The target is a DUF4192 family protein.

Target sequence: MKPPHYDPDQMLPLSTPERIEGRVLSLVGRATRREIWFLFVNHRDAQLPIILPLQDHPSFPAPGDPERFTRMLSHVGEATDAAGVIVVIERYADHMLAPSDLAWASTLHAAAAASSLILRGVLLSHARGVRWVAPDDYLFPVGGATA

Starting minibinder sequence: MEIIEIHKNYNVTDEEFKEVLKELLKEMEELEKKSKKKIKFVIIAPVKFEGFGFTVYVFPKKKK

Computed backbone of the complex, before any changes:
């Protein structure tokens, strides 16, 4: 694995959506692989020096995955001063959200809610850049026009 | 100083993860201190469905 694109001298607190988006673009960038990334911040929104790439995950989460990832997130919260987590779904495709992206976002949102960490948000790294994935997209897949 | 890759533990179980992470963080923070804050580190912990790996990248801190 090659080193991450990480500049330790220019790490401002991730206190705004714009700073979070910029950090994700710098660290993960445009998608070149299929991974889900977990980034962690402390109570002052400073990024912690631990990054968890989830590799070789199935297209859809399994029924036990919310509990599994709750345990993982809680372990980080107990081992560090992590207070928040940022989830990045990296998938080499266009910016459109696939059902698999929504399923993973929903599952990881539930896992974070059951943990001691606050989910700061979900982003998609796609072929052309990085975008936010709003809760309405994955909690209510048809947006505001529900049937 | 170049970016240095240090491989630590492979195939760490879910039960071991928290304690291994604590020990690794302690070790890396001690190295950072001994360097008088001239280095930084980041821990990459790939998550697999069979367990965890740990890789550390050590970066020289840029000084004016």
């Amino acid at each position: 694995m090659k080193p991450p694109h990480y500049d330790p001298d220019q790490m401002l607190p991730l206190s705004t959506p714009e700073r979070i988006e910029g950090r994700v673009l710098s660290l993960v960038g445009r998608a070149t692989r299929r991974e889900i990334w977990f980034l962690f911040v402390n109570h002052r929104d400073a990024q912690l020096p631990i990054i968890l790439p989830l590799q070789d995950h199935p297209s859809f989460p399994a029924p036990g995955d919310p509990e599994r990832f709750t345990r993982m997130l809680s372990h980080v919260g107990e081992a560090t001063d992590a207070a928040g987590v940022i989830v990045v779904i990296e998938r080499y495709a266009d910016h459109m959200l696939a059902p698999s992206d929504l399923a993973w976002a929903s599952t990881l949102h539930a896992a974070a809610a059951a943990s001691s960490l606050i989910l700061r948000g979900v982003l998609l790294s796609h072929a052309r850049g990085v975008r936010w994935v709003a809760p309405d997209d994955y909690l209510f897949p048809v947006g505001g026009a529900t049937a | 100083m170049e970016i240095i890759e240090i491989h630590k533990n492979y195939n760490v179980t879910d039960e071991e993860f928290k304690e291994v992470l604590k020990e690794l963080l302690k070790e890396m923070e001690e190295l950072e201190k001994k360097s008088k804050k001239k280095i930084k580190f980041v821990i990459i912990a790939p998550v697999k469905f069979e367990g965890f790996g740990f890789t550390v990248y050590v970066f020289p801190k840029k000084k004016k």

All structures and outcomes here are computed predictions, and none has been tested in an experiment.

What happens with p.Leu21Arg in the binder's first helix and p.Ala45Ser in its second strand?

Result: The variant ranks far lower than the starting design, our first incumbent, and cannot be placed reliably on the target. Binder Leu21 normally rests against target Ile50, Val76 and Ala79, while Ala45 lies against target Leu52. Both mutations bring polar groups to greasy surfaces, so either could be responsible.

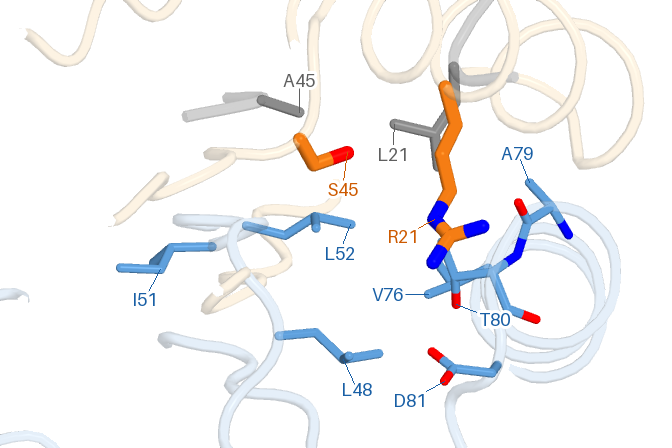
Mutations p.Leu21Arg and p.Ala45Ser laid onto the earlier pose, with old side chains gray, new ones orange and target residues, including Leu52, Val76 and Ala79, blue. The close-ups each come from a single predicted structure, whose polar contacts are dashed; only those that persist from model to model count as bonds in the text.

What does p.Leu21His do by itself?

Result: Predicted binding is far worse, and no dependable pose emerges. Changing binder position 21 is enough to cause this, probably because a polar ring suits the target's hydrophobic Ile50, Val76 and Ala79 much less than leucine does.

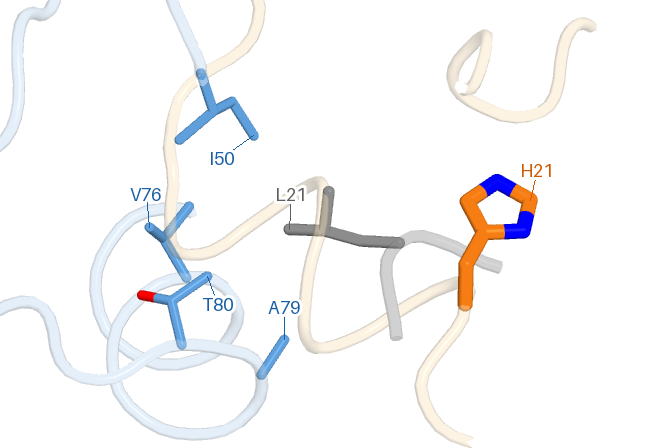
Mutation p.Leu21His laid onto the earlier pose beside target Ile50, Val76 and Ala79.

How about p.Phe17Lys in the helix with p.Pro46Ile in the second strand?

Result: This pair ranks far lower, and its placement is uncertain. In the incumbent, Phe17 meets target His75 and Val76, and Pro46 meets target Met1 and Pro53. Trading an aromatic ring for a charge may spoil the helix packing, though the proline change could also contribute.

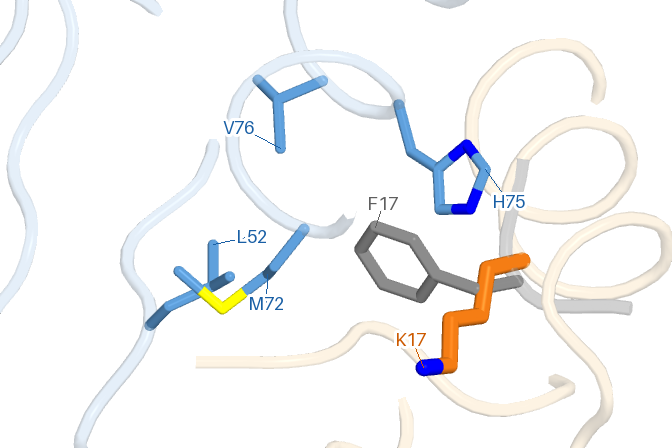
Mutation p.Phe17Lys laid onto the earlier pose near target His75 and Val76.

What if p.Phe17Glu comes with p.Phe41Leu, in the second strand?

Result: The variant is predicted to bind worse. Binder Glu17 hydrogen bonds to target His75 but lacks phenylalanine's contact with target Val76, and binder residue 41 moves from target Pro49 to Pro3. The whole pose shifts, and the two effects cannot be separated.

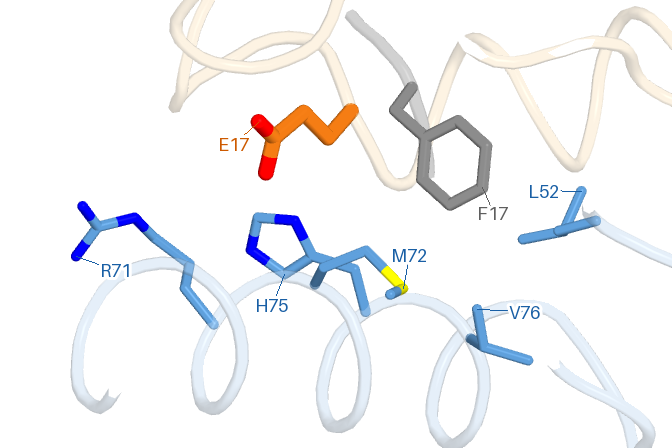
Mutation p.Phe17Glu with target Met72, His75 and Val76.

How does the binder fare with p.Ile3Tyr, near its N terminus, and p.Val47Gln, in the second strand?

Result: It ranks higher, and both mutations enter the incumbent. Binder Tyr3 touches target Pro3, as isoleucine does. Gln47 keeps the backbone hydrogen bonds to target Pro53 and Gln55 but gives up packing against Leu52 and Met72. These contacts do not explain the gain.

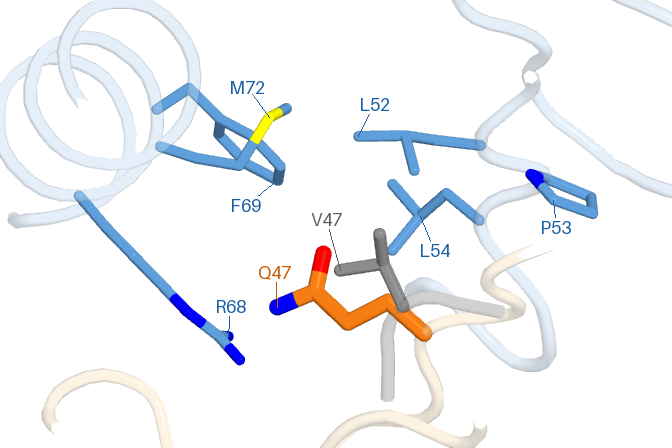
Mutation p.Val47Gln among target Leu52, Pro53, Leu54 and Met72.

What follows from p.Met1Tyr at the binder's tip together with p.Leu21Trp?

Result: The pair is predicted to destabilize the complex greatly, leaving no trustworthy pose. Binder Met1 only grazes target Tyr6, whereas Leu21 sits against target Ile50 and Ala79. Tryptophan may be too bulky for that spot, although it is not tested alone.

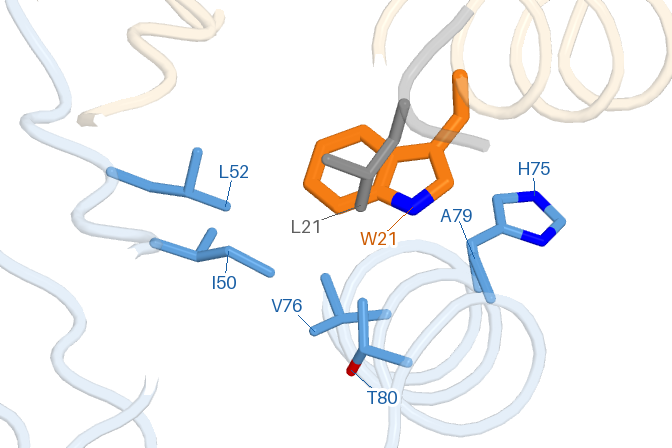
Mutation p.Leu21Trp beside target Ile50, Val76 and Ala79.

What about p.Leu25Phe in the helix and p.Ala45Leu in the second strand?

Result: The variant ranks far lower, with its position unresolved. The incumbent's Leu25 touches target Thr80, and its Ala45 pairs backbone to backbone with target Ile51. Both replacements stay hydrophobic but add volume, which suggests crowding.

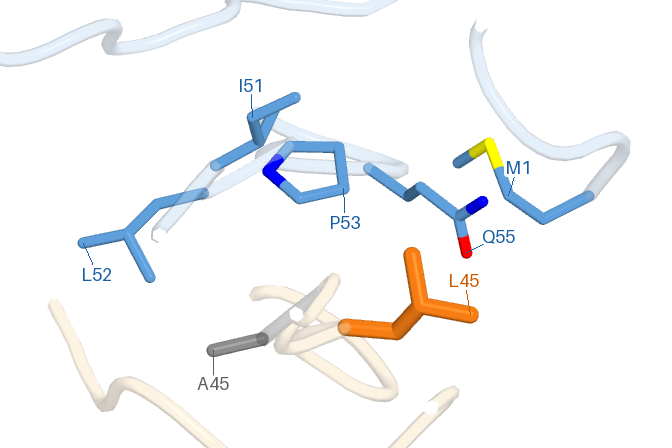
Mutation p.Ala45Leu alongside target Ile51, Leu52 and Pro53.

What is the effect of p.Pro46Thr, one step along the strand?

Result: It is predicted to bind better and becomes the incumbent. Binder Thr46 retains the contact with target Pro53 and adds Gln55. Elsewhere, binder Ala45 gains packing against target Leu52, and Phe17 against target Met72. Threonine favors extended strands while proline constrains them, so the strand may now settle more comfortably.

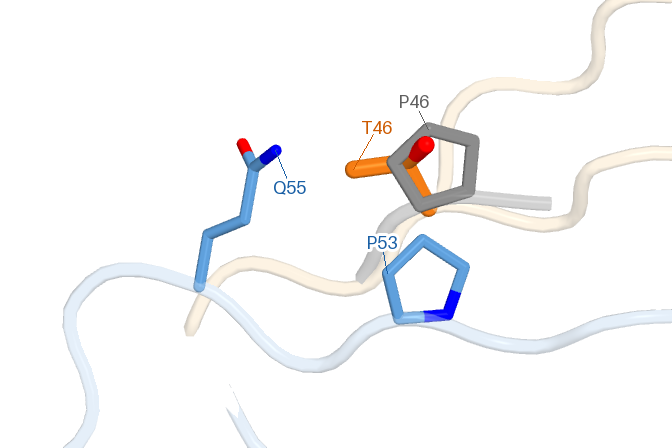
Mutation p.Pro46Thr with target Pro53 and Gln55.

How do p.Phe17Ser and p.Phe41Ile perform together?

Result: Predicted binding is much worse, with no convincing placement. The incumbent's Phe17 reaches target Leu52, Met72, His75 and Val76, and its Phe41 lies on target Pro49. Removing both rings probably sacrifices considerable hydrophobic packing.

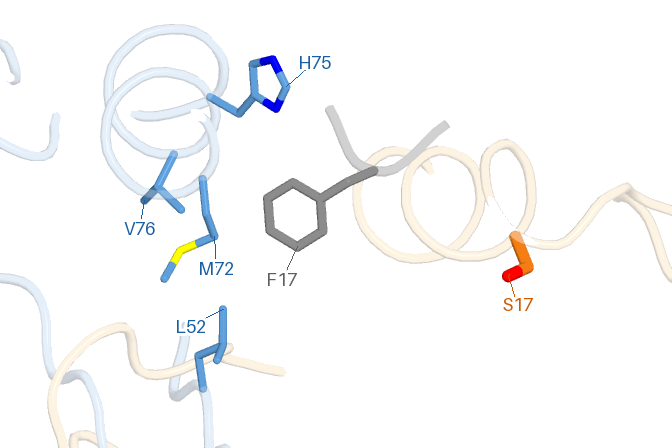
Mutation p.Phe17Ser laid onto the earlier pose among target Leu52, Met72, His75 and Val76.

What does p.Asp14Ser do, early in the binder's helix?

Result: The ranking is essentially unchanged, and the incumbent stays. Aspartate only brushes target Arg68 and His75, and serine only brushes His75, so this position seems to contribute little here.

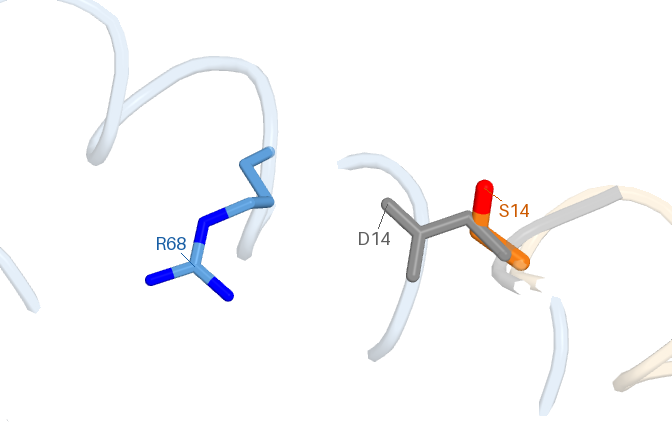
Mutation p.Asp14Ser near target Arg68.

What happens when the binder's third strand takes p.Tyr57Arg and p.Phe59Thr?

Result: The variant ranks lower. Arg57 still meets target Pro3, but Thr59 loses phenylalanine's light touch on target Pro3 and Tyr6, and binder Ile44 parts from target Ile51. Aromatic rings may suit the target's proline-rich N terminus better, though neither change is isolated.

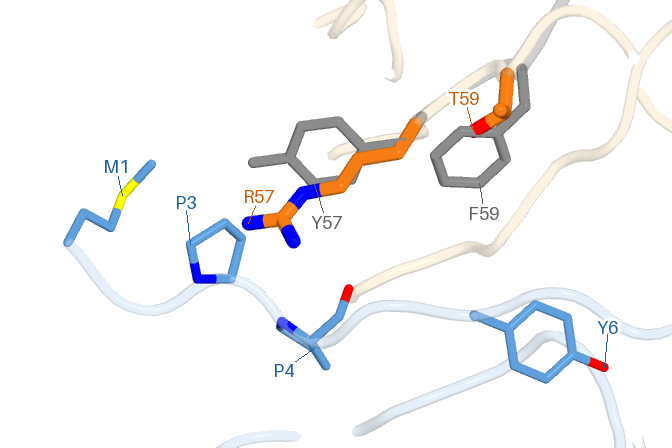
Mutations p.Tyr57Arg and p.Phe59Thr beside target Pro3, Pro4 and Tyr6.

And p.Ala45Phe combined with p.Tyr57Phe?

Result: A large destabilization of the complex is predicted. Binder Phe57 preserves the contact with target Pro3, but Phe45 loses alanine's backbone hydrogen bond to target Ile51 and its packing on Leu52. Neighboring Thr46 also leaves target Pro53. Bulk at position 45 is the likelier cause, though the pair cannot prove it.

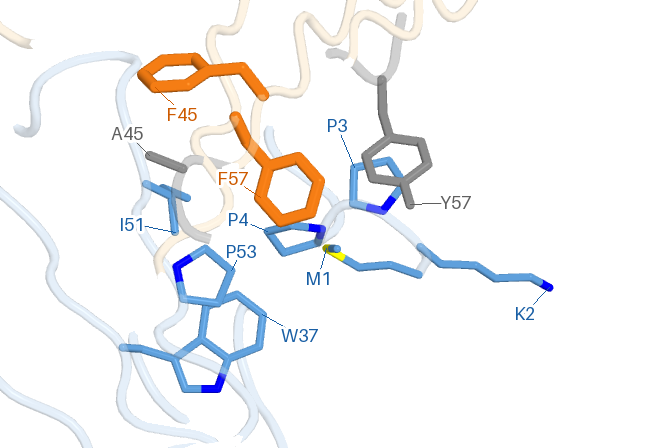
Mutations p.Tyr57Phe and p.Ala45Phe, with the old binder laid onto the new pose, near target Pro3, Ile51 and Pro53.

Where do p.Ile44Thr in the second strand and p.Phe59Arg in the third leave the design?

Result: It ranks far lower. Binder Thr44 still touches target Ile51 and Pro53, exchanging Pro4 for Pro3, and Arg59 gains a hydrogen bond to the backbone of target Pro4. That bond may not repay the loss of isoleucine's hydrophobic surface, or of the salt bridge from binder Lys40 to target Asp9.

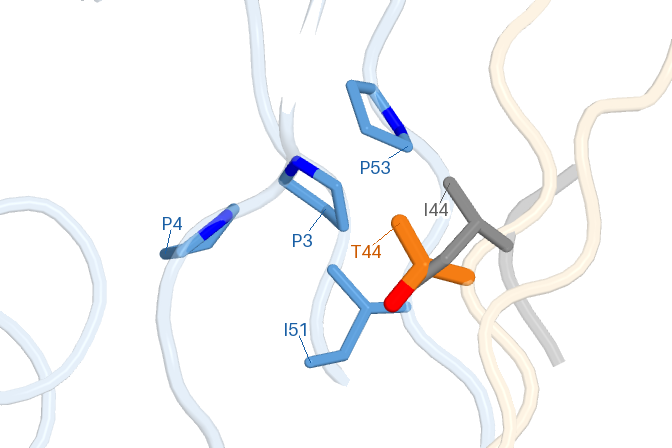
Mutation p.Ile44Thr among target Pro3, Pro4, Ile51 and Pro53.

What does p.Ala45Leu do alone?

Result: The variant is predicted to bind far worse. Leucine keeps the backbone bond to target Ile51 and the contact with Leu52, but binder Phe17 loses target Leu52 and binder Leu21 loses target Ile50. The larger side chain plausibly wedges the binder's helix away from the target strand, so its cost appears at other positions.

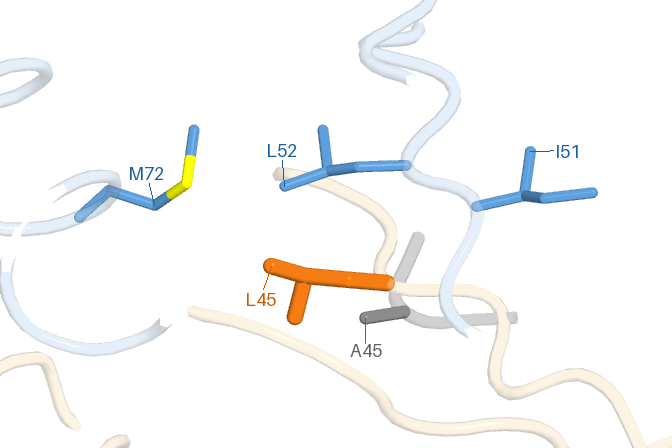
Mutation p.Ala45Leu with target Ile51, Leu52 and Met72.

How does p.Phe41Leu fare without a partner mutation?

Result: It ranks far below the incumbent. Leucine hardly reaches target Pro49, where phenylalanine packs, and binder Val42 loses that proline too. Flat aromatic faces stack well against proline rings, which may be what leucine lacks.

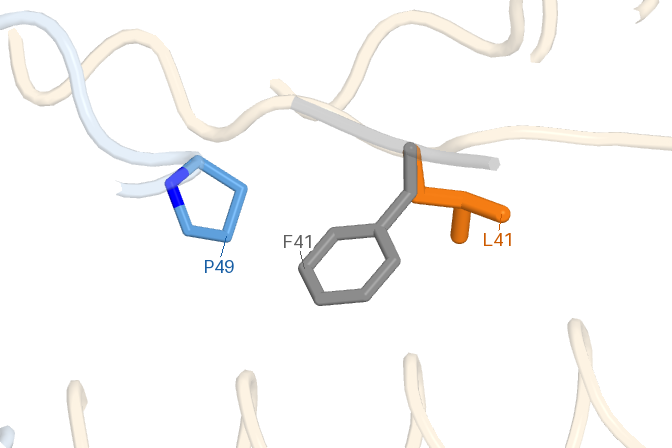
Mutation p.Phe41Leu beside target Pro49.

What about p.Lys18Tyr in the helix with p.Phe41Trp?

Result: Predicted binding is worse. Binder Trp41 maintains the packing on target Pro49. Tyr18 lies against target His75, Glu78 and Ala79 but cannot reproduce lysine's salt bridge to Glu78. The missing charge is a reasonable suspect, though tryptophan may share the blame.

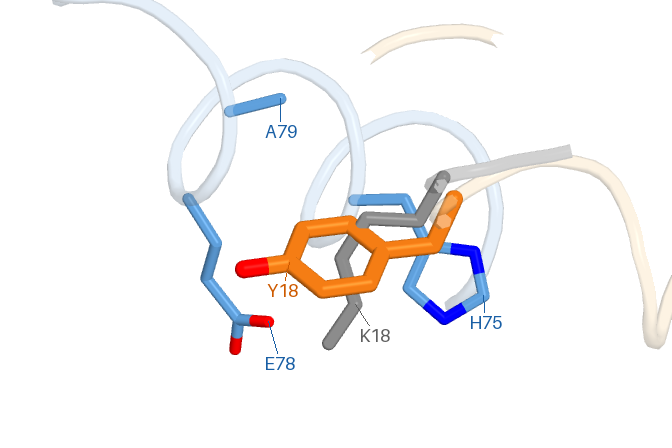
Mutation p.Lys18Tyr with target His75, Glu78 and Ala79.

What comes of p.Lys40Ser and p.Gln47Val, at opposite ends of the second strand?

Result: The pair is predicted to stabilize the complex, and both mutations are carried forward. Binder Ser40 trades lysine's salt bridges with target Asp7 and Asp9 for a hydrogen bond to the backbone of target Tyr6. The restored Val47 packs against target Leu52, Pro53 and Leu54, without glutamine's backbone bond to Gln55. Binder Gly51 also gains a backbone hydrogen bond to target Arg68. Neither mutation can claim the gain alone.

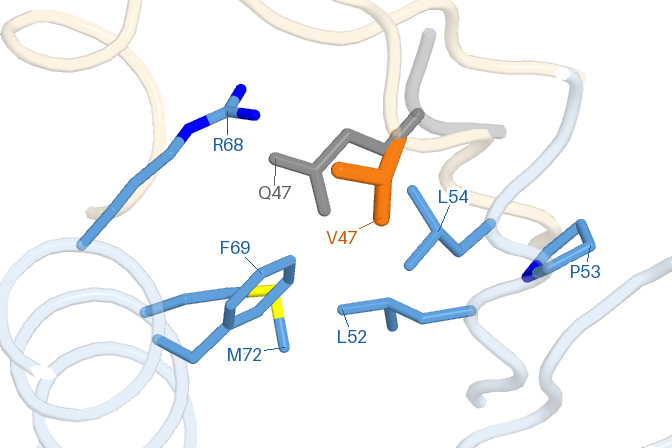
Mutation p.Gln47Val among target Leu52, Pro53, Leu54 and Arg68.

How does p.Phe41Tyr compare?

Result: It ranks about level with the incumbent, which keeps Phe41. Tyrosine covers target Pro49 as phenylalanine does, consistent with the ring being what matters.

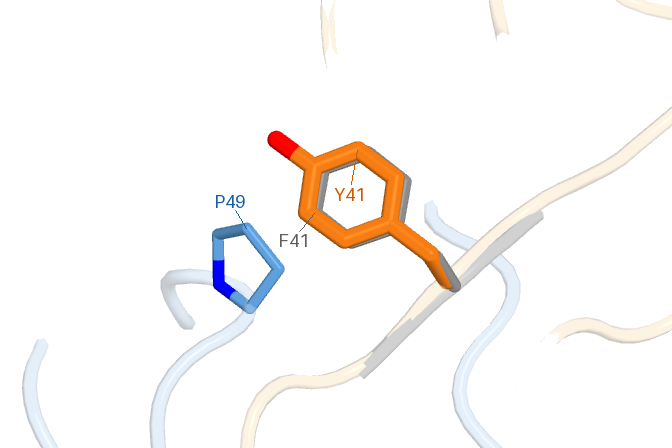
Mutation p.Phe41Tyr beside target Pro49.

What does p.Lys18Phe do in the helix?

Result: The variant is predicted to bind much worse. Binder residue 18 loses its salt bridge to target Glu78 and now lies on Met72 and His75. Binder Phe17 loses target His75 and Val76, and binder Leu21 also loses Val76. The new ring seems both to remove a useful charge and to disturb its neighbors.

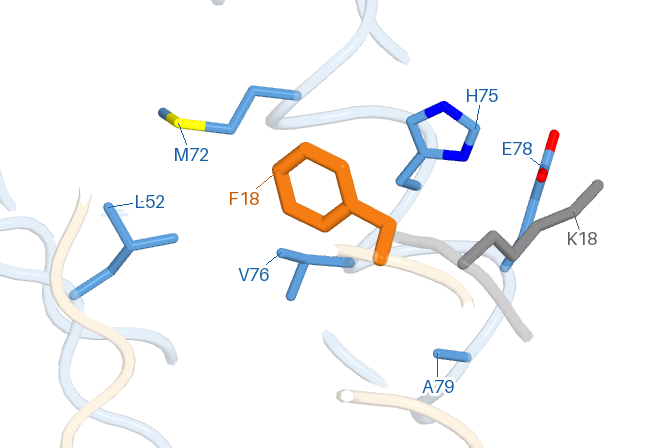
Mutation p.Lys18Phe with target Met72, His75, Val76 and Glu78.

The best design overall carries p.Ile3Tyr, p.Lys40Ser and p.Pro46Thr, with position 47 back at its original valine. It ranks far higher than the start, and its interface is predicted with confidence.

Final sequence: MEYIEIHKNYNVTDEEFKEVLKELLKEMEELEKKSKKKISFVIIATVKFEGFGFTVYVFPKKKK

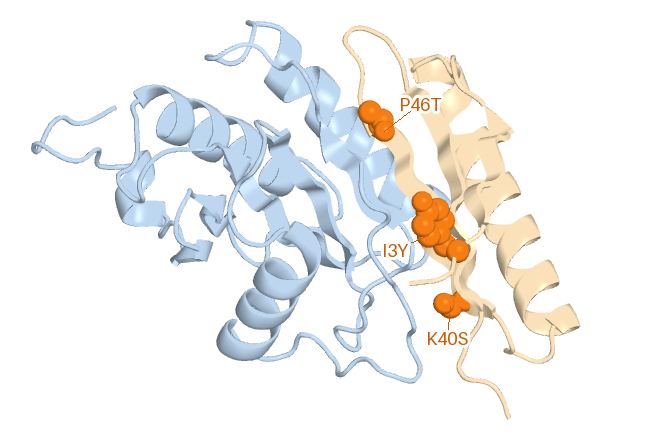
The whole final complex, with the target pale blue, the binder pale orange and side chains that differ from the start as orange spheres.

Against this target, the predictions favor a binder strand that pairs with the target's backbone from Pro49 to Pro53, through binder Ile43, Ala45 and Val47. Along that strand they prefer phenylalanine or tyrosine at 41, a small alanine at 45, and threonine over proline at 46, the only gain traced to a single mutation. Hydrophobic Ile44, Ser40, Tyr3 and the aromatics at 57 and 59 meet the target's N-terminal segment, although the support for each comes from paired mutations. Both valine and glutamine appear at 47 in improved designs.

On the binder's helix, the predictions favor leucine at 21 against target Ile50, Val76 and Ala79, a positive lysine at 18 opposite target Glu78, and probably phenylalanine at 17 against target Met72, His75 and Val76. They argue against polar or oversized residues at 21, polar ones at 17, aromatics at 18, losing the ring at 41 and adding bulk at 45. Even on this largely hydrophobic surface, a greasier side chain can rank lower when it costs its neighbors their contacts.